Scientist: The target is the mRNA interferase MazF: MIKYLKNSGVYLANLNPNKGSEIGKKRPVIVLTHQSFLDNDISPIFICPLSTQSYDKNQILHVKITERDYLQQDSFALPEQCRSISMTRLEPTLITSITDKERQEIFSKLDLLIGFKENITNF

The starting nanobody, numbered sequentially along its chain, is: QVQLVESVGGLVQPGDSLRLSCAASGPSFRKYLMAWFRQVPGKEREFVSHIADDGIAYYADSVEGRFTISRDSAKRTVYLQMNTLAPEDTAAYYCAAIGVSASVSDGDWSVYSWGQGTLVTVSS

Predicted complex (target, then binder):
Amino acid sequence: MIKYLKNSGVYLANLNPNKGSEIGKKRPVIVLTHQSFLDNDISPIFICPLSTQSYDKNQILHVKITERDYLQQDSFALPEQCRSISMTRLEPTLITSITDKERQEIFSKLDLLIGFKENITNF
Amino acid sequence: QVQLVESVGGLVQPGDSLRLSCAASGPSFRKYLMAWFRQVPGKEREFVSHIADDGIAYYADSVEGRFTISRDSAKRTVYLQMNTLAPEDTAAYYCAAIGVSASVSDGDWSVYSWGQGTLVTVSS
């Protein structure tokens, strides 16, 4: 049973099955859904997967998440792989929380991806 | 490096209960997810359960409702209470200190240390 999900929290999620270039498997994900929606059990939830790999054409979008708590290894958030999933895909264990700086960097990359800002001088 | 030593397992009958313990020595017990895995000869080790320092536990589907994991940070010990044992629970049981990795290997677990394992046999 999933209880008390935290915005910016990292949880293990089952992302199977996947298609094409979608990242799958069981892996850590960042919960990006606003806390008020989480507190009201609104599903699906918006997540950003982590990977230890950052060597593809999307490397410019990837955001480093430093190891801490139960997250054993520095990882990369993959904004191009963000998606909505059922909260039932999550294990209840809070692995870590991302920092405000990491979270803002992810949002900056998402803004680019969705075409919200044409100007990328926020770098 | 954390060292892990499991209690002696045993031979039991179907329907019996058995409790395993795992003593940890070395630094930083609280920083690990503590876990149990098991291995049937000729098969890969499979996840059984893990527990965080805050007491939140997670179980494989095959044991949920029958097995209970717990930990005692003061004693640096993790336990596995196994109820309603069946012949398919026969395996070597391993205590592990683990973390989570975003690697595609190891089923998203990274293992800092394994115990030596203890045999549980449920007669058929």

Colleague: All structures and binding outcomes here are computed predictions, not measurements.

Scientist: The first step is V100→S in the binder's CDR3. The valine rests against target P28 and I95 and makes backbone hydrogen bonds with Y70 and Q72. Any binding penalty?

Colleague: Yes, a large predicted penalty, so the starting design stays. No reliable binding arrangement emerges. Serine is probably too small and polar for this hydrophobic patch.

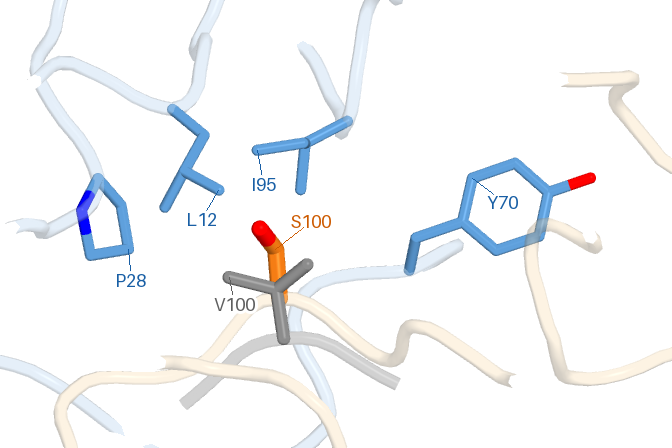
V100→S, with the old side chain gray, the new one orange, and target L12, P28, Y70 and I95 blue. Each close-up shows one of several predicted models, with close polar atoms joined by dashes; only those that persist from model to model count as bonds in the text.

Scientist: Next come Y58→D in CDR2 and S110→A in CDR3. Y58 lies against target E91 and P92, while S110 hydrogen-bonds to target Q72. Is binding increased, decreased or unchanged?

Colleague: Sharply decreased, in the prediction. The binder shifts, with D58 only grazing target K3 and A110 grazing target L12. Repulsion between aspartate and E91 could contribute, as could the lost Q72 bond.

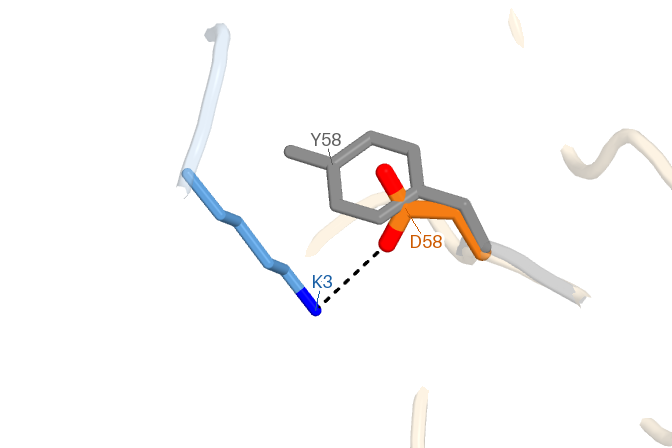
Y58→D near target K3, with the old binder overlaid on the new pose.

Scientist: CDR2's A57 only brushes target P92, and V100 sits against target P28 and I95. True or false: A57→G with V100→I strengthens binding.

Colleague: False; predicted binding gets much weaker. I100 adds target L12 and L71, but G57 has no steady contact, and binder I56, Y58 and S110 each lose an interaction. Extra bulk or a looser CDR2 may be responsible.

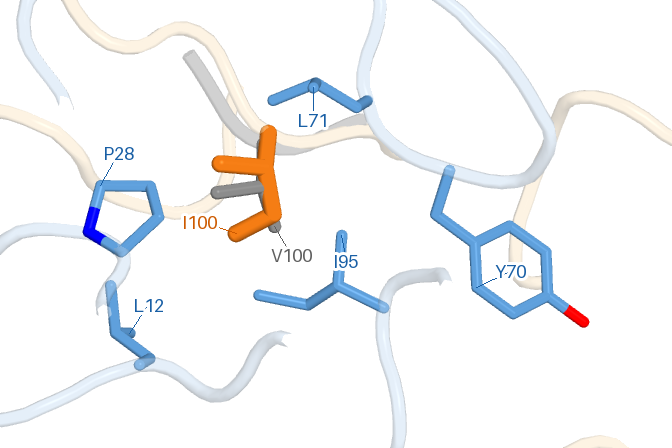
V100→I among target L12, P28, Y70, L71 and I95.

Scientist: CDR1's K31 grazes target Y70. CDR3's D108 contacts target L12 and K26 and hydrogen-bonds to the R27 backbone. Any penalty from K31→R with D108→G?

Colleague: None; it's a predicted bonus, and this becomes the best design so far. R31 lightly touches target D69 and Y70, and G108 only skims L12 and K26. These contacts don't explain the gain, and neither substitution can be credited alone.

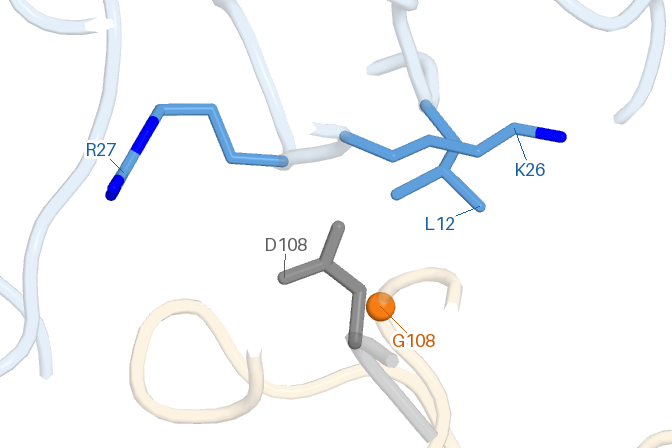
D108→G beside target L12, K26 and R27.

Scientist: On that design, classify Y32→N with Y58→R. CDR1's Y32 brushes target Y70, and binder Y58 leans on target E91 and P92.

Colleague: Predicted binding is greatly decreased. N32 still brushes Y70. R58 touches E91 but not P92, and binder H50 loses its hydrogen bond to E91. A complementary charge apparently isn't enough to replace the ring, though N32 may also cost something.

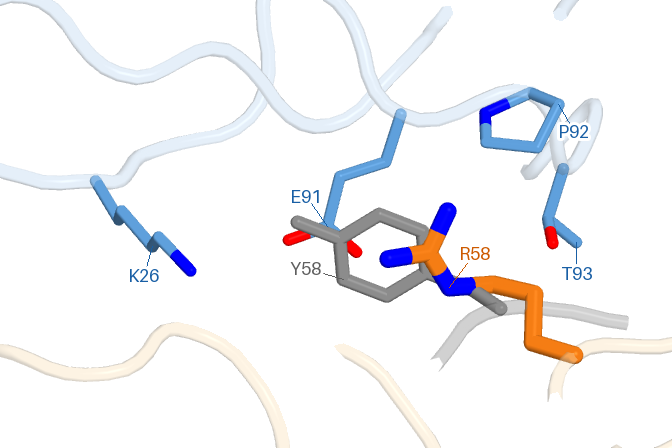
Y58→R near target K26, E91, P92 and T93.

Scientist: CDR3's W109 lies against target L12 and E91. True or false: W109→Y strengthens binding.

Colleague: True, modelled binding improves, and the substitution is kept. Y109 retains both contacts and adds a hydrogen bond to E91. Tyrosine likely suits this mixed surface by offering a ring to the leucine and a hydroxyl to the carboxylate.

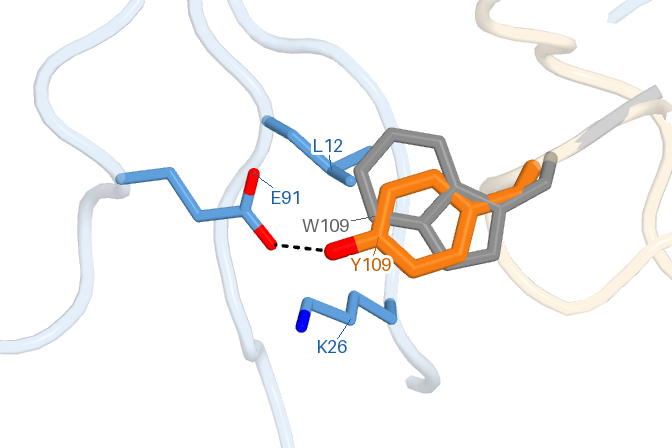
W109→Y with target L12, K26 and E91.

Scientist: Binder G108 skims target L12 and K26, and binder S110 hydrogen-bonds to target Q72. Any penalty from G108→K with S110→T?

Colleague: Yes, a penalty is predicted. Neither new residue holds a steady contact, and binder V100 loses target P28, despite gains elsewhere. Threonine's extra methyl may misalign its hydroxyl, or lysine may be unwelcome near the positively charged K26.

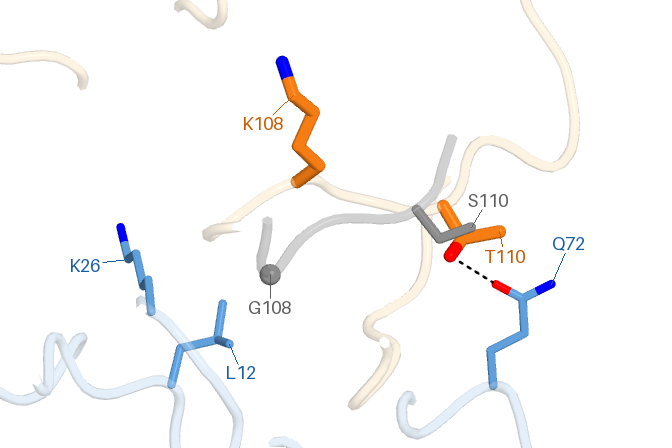
G108→K and S110→T near target L12, K26 and Q72.

Scientist: How would you classify Y58→S with S101→A? Binder Y58 covers target E91 and P92, while CDR3's S101 grazes target P28 and Q73.

Colleague: Computed binding is decreased. S58 hydrogen-bonds to E91 and A101 settles against Q73, but position 58 no longer reaches P92. New hydrogen bonds may not repay the loss of a ring against proline, although the two substitutions aren't separated.

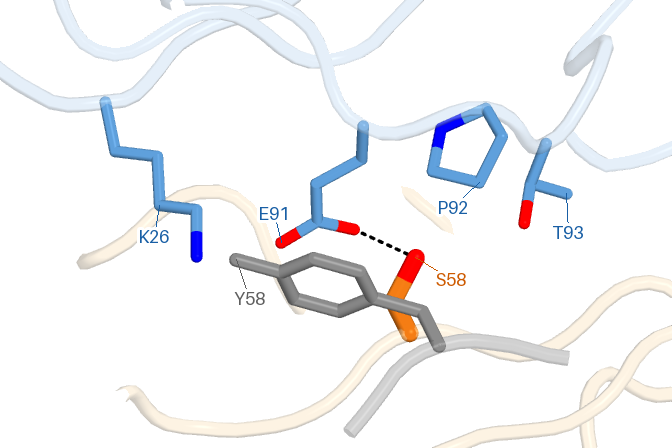
Y58→S beside target K26, E91, P92 and T93.

Scientist: Binder V100 still contacts target P28 and I95, with backbone bonds to Y70 and Q72. CDR3's G107 hardly reaches target K26. True or false: V100→Y with G107→P strengthens binding.

Colleague: True, predicted binding improves, and both join the best design so far. Y100 keeps the backbone bonds, nestles against target L12, Y70 and I95, and hydrogen-bonds to E91. P107 lies along target K25, K26 and R27, while binder S101, V104 and S105 gain contacts. Tyrosine seems to span the hydrophobic patch to reach a polar partner, and proline may steady the loop. Either or both could drive the gain.

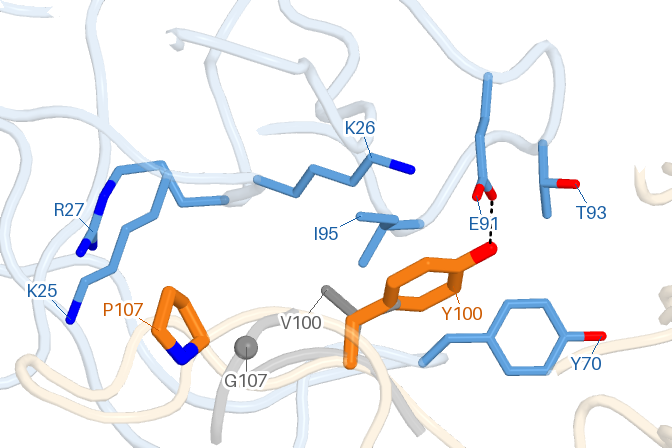
V100→Y and G107→P with target K25, K26, R27, Y70, E91 and I95.

Scientist: Now take Y100→D with S110→R, replacing that tyrosine between target L12, Y70 and I95 and the serine bonded to target Q72. Any penalty?

Colleague: Yes, a heavy one in the prediction, and the binder can't be placed reliably. Burying a charge among hydrophobic residues is probably costly, and arginine may not fit beside Q72.

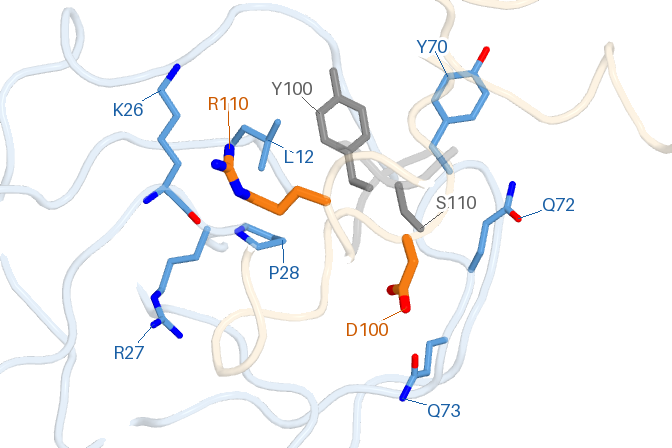
Y100→D and S110→R near target L12, P28, Y70 and Q72.

Scientist: CDR3's V104 rests on target Q53. Does V104→S leave binding increased, decreased or unchanged?

Colleague: Essentially unchanged, as modelled, so valine stays. S104 keeps the contact and hydrogen-bonds to Q53, with a backbone hydrogen bond to target T52 as well. These bonds may merely replace ones to water.

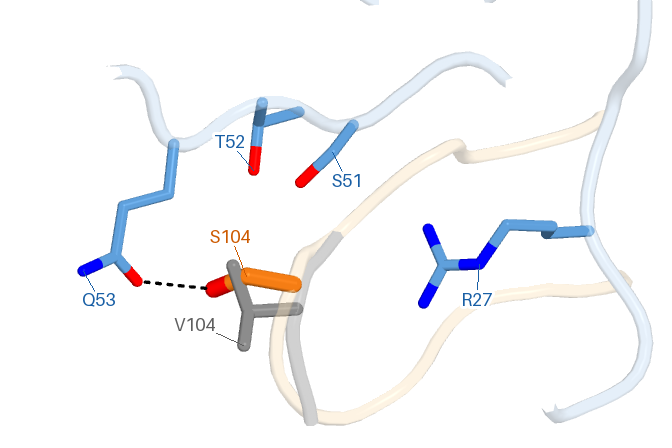
V104→S beside target R27, S51, T52 and Q53.

Scientist: Binder Y32 grazes target Y70, and binder Y100 covers the hydrophobic patch while bonding to target E91. True or false: Y32→V with Y100→W strengthens binding.

Colleague: False; binding is expected to be far weaker. V32 still grazes Y70. W100 covers the patch and adds target T93 but lacks the E91 bond, and binder Y109 loses its packing against E91. The larger ring may disturb that site, though V32 could share the blame.

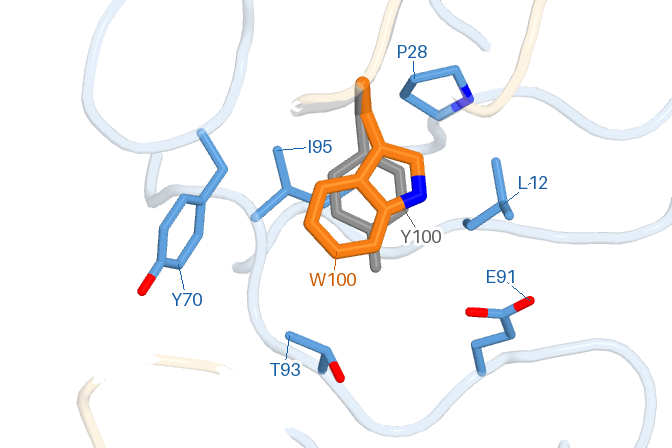
Y100→W among target L12, P28, Y70, E91, T93 and I95.

Scientist: CDR3's A102 tucks against target P28, L50 and S51, with backbone hydrogen bonds to R27 and T52. Binder G108 skims target L12 and K26. Any penalty from A102→L with G108→S?

Colleague: Yes, a large computed penalty. L102 touches P28, S51 and T52 but loses L50 and both bonds. S108 has no steady contact, and binder Y109 loses its packing. Leucine may prop the loop away from the target, and serine may restrict a bend that glycine allows.

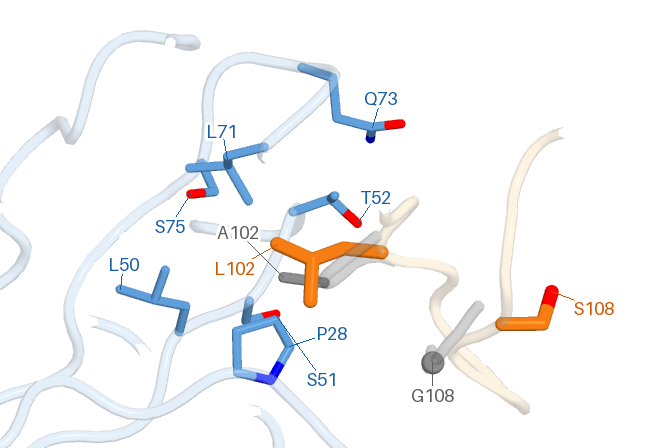
A102→L and G108→S with target P28, L50, S51 and T52.

Scientist: Then classify A102→H alone, in that same niche by target P28, L50 and S51.

Colleague: Predicted binding is greatly decreased. H102 keeps P28 and a backbone bond to target T52, but loses L50, S51 and R27. Binder S105 and P107 also lose contacts, suggesting that the ring is too bulky to let the loop seat.

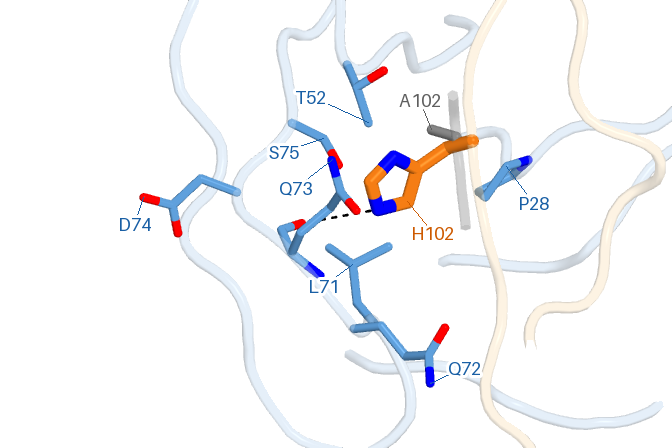
A102→H near target P28, T52, L71, Q73 and S75.

Scientist: Binder P107 lies along target K25, K26 and R27. True or false: P107→Y strengthens binding.

Colleague: False; modelled binding gets weaker. Y107 only brushes target L12 and K26. Binder V104 loses target Q53, and binder S105 loses its bond to K25. This fits the idea that proline holds its neighbours in position.

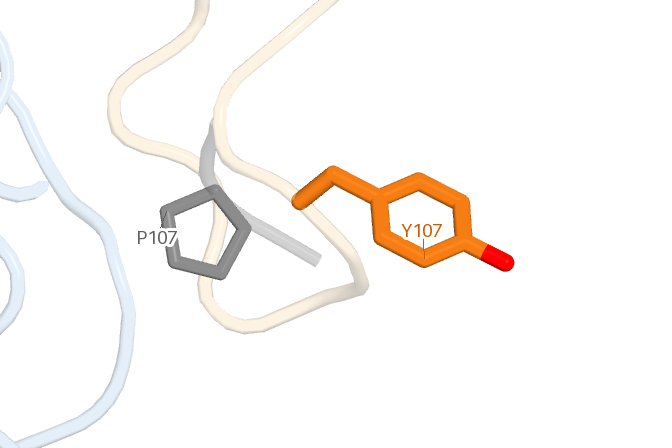
P107→Y, with the old binder overlaid on the new pose and no target residue close enough to draw.

Scientist: Any penalty from A102→V, a smaller enlargement of the alanine facing target P28, L50 and S51?

Colleague: Yes, a predicted penalty, though milder than with histidine. V102 keeps those contacts and the backbone pairing with target T52, and reaches Q73 and S75, but loses its own bond to R27. Even modest bulk seems to displace the loop, despite touching more of the target.

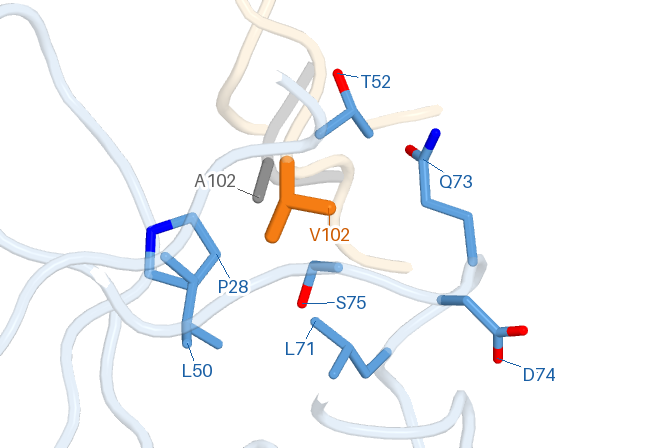
A102→V among target P28, L50, T52, Q73 and S75.

Scientist: Binder Y58 rests against target E91 and P92. How do you classify Y58→F?

Colleague: Predicted binding is about unchanged, so tyrosine stays. F58 keeps both contacts, suggesting that the ring matters here and the hydroxyl is dispensable.

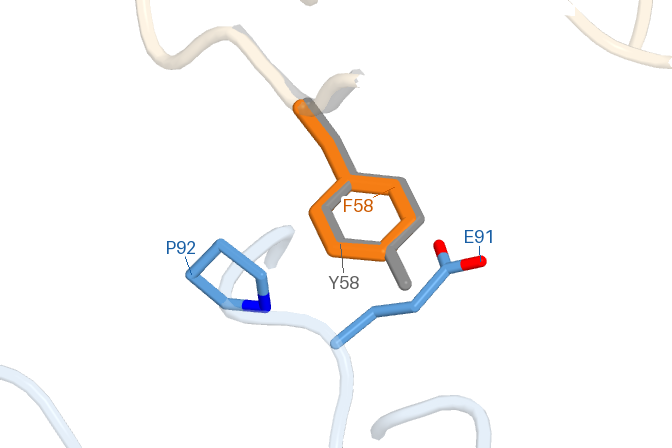
Y58→F beside target E91 and P92.

Scientist: Which design is best overall?

Colleague: The one carrying K31→R, V100→Y, G107→P, D108→G and W109→Y. It is predicted to bind far better than the start, with a confidently modelled interface. Its sequence is: QVQLVESVGGLVQPGDSLRLSCAASGPSFRRYLMAWFRQVPGKEREFVSHIADDGIAYYADSVEGRFTISRDSAKRTVYLQMNTLAPEDTAAYYCAAIGYSASVSDPGYSVYSWGQGTLVTVSS

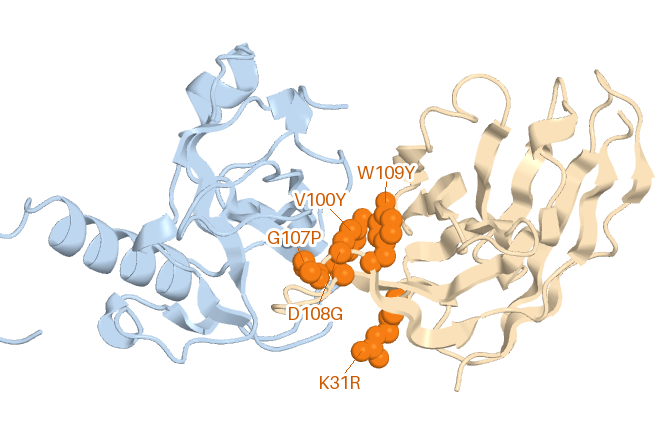
The final complex, with the target pale blue, the binder pale orange, and side chains that differ from the start as orange spheres.

Scientist: So what does this target want from a binder?

Colleague: The predictions favor a closely seated CDR3, with backbone bonds from binder position 100 to target Y70 and Q72, and from 102 to target R27 and T52. They favor alanine at 102, proline at 107 along target K25 to R27, and tyrosines at 100 and 109, whose rings meet target L12 while their hydroxyls can reach E91. In CDR2, an aromatic ring at 58 suits target P92, and binder H50 supplies another bond to E91. Serine at 110 suits target Q72, though its support, like that for binder R31, Y100 and G108, comes only from paired substitutions.

They argue against enlarging 102, putting a small polar or acidic residue at 100, removing the ring at 58, or trading the proline at 107 for tyrosine. Extra contacts tend not to improve predicted binding when they come at the expense of these anchors.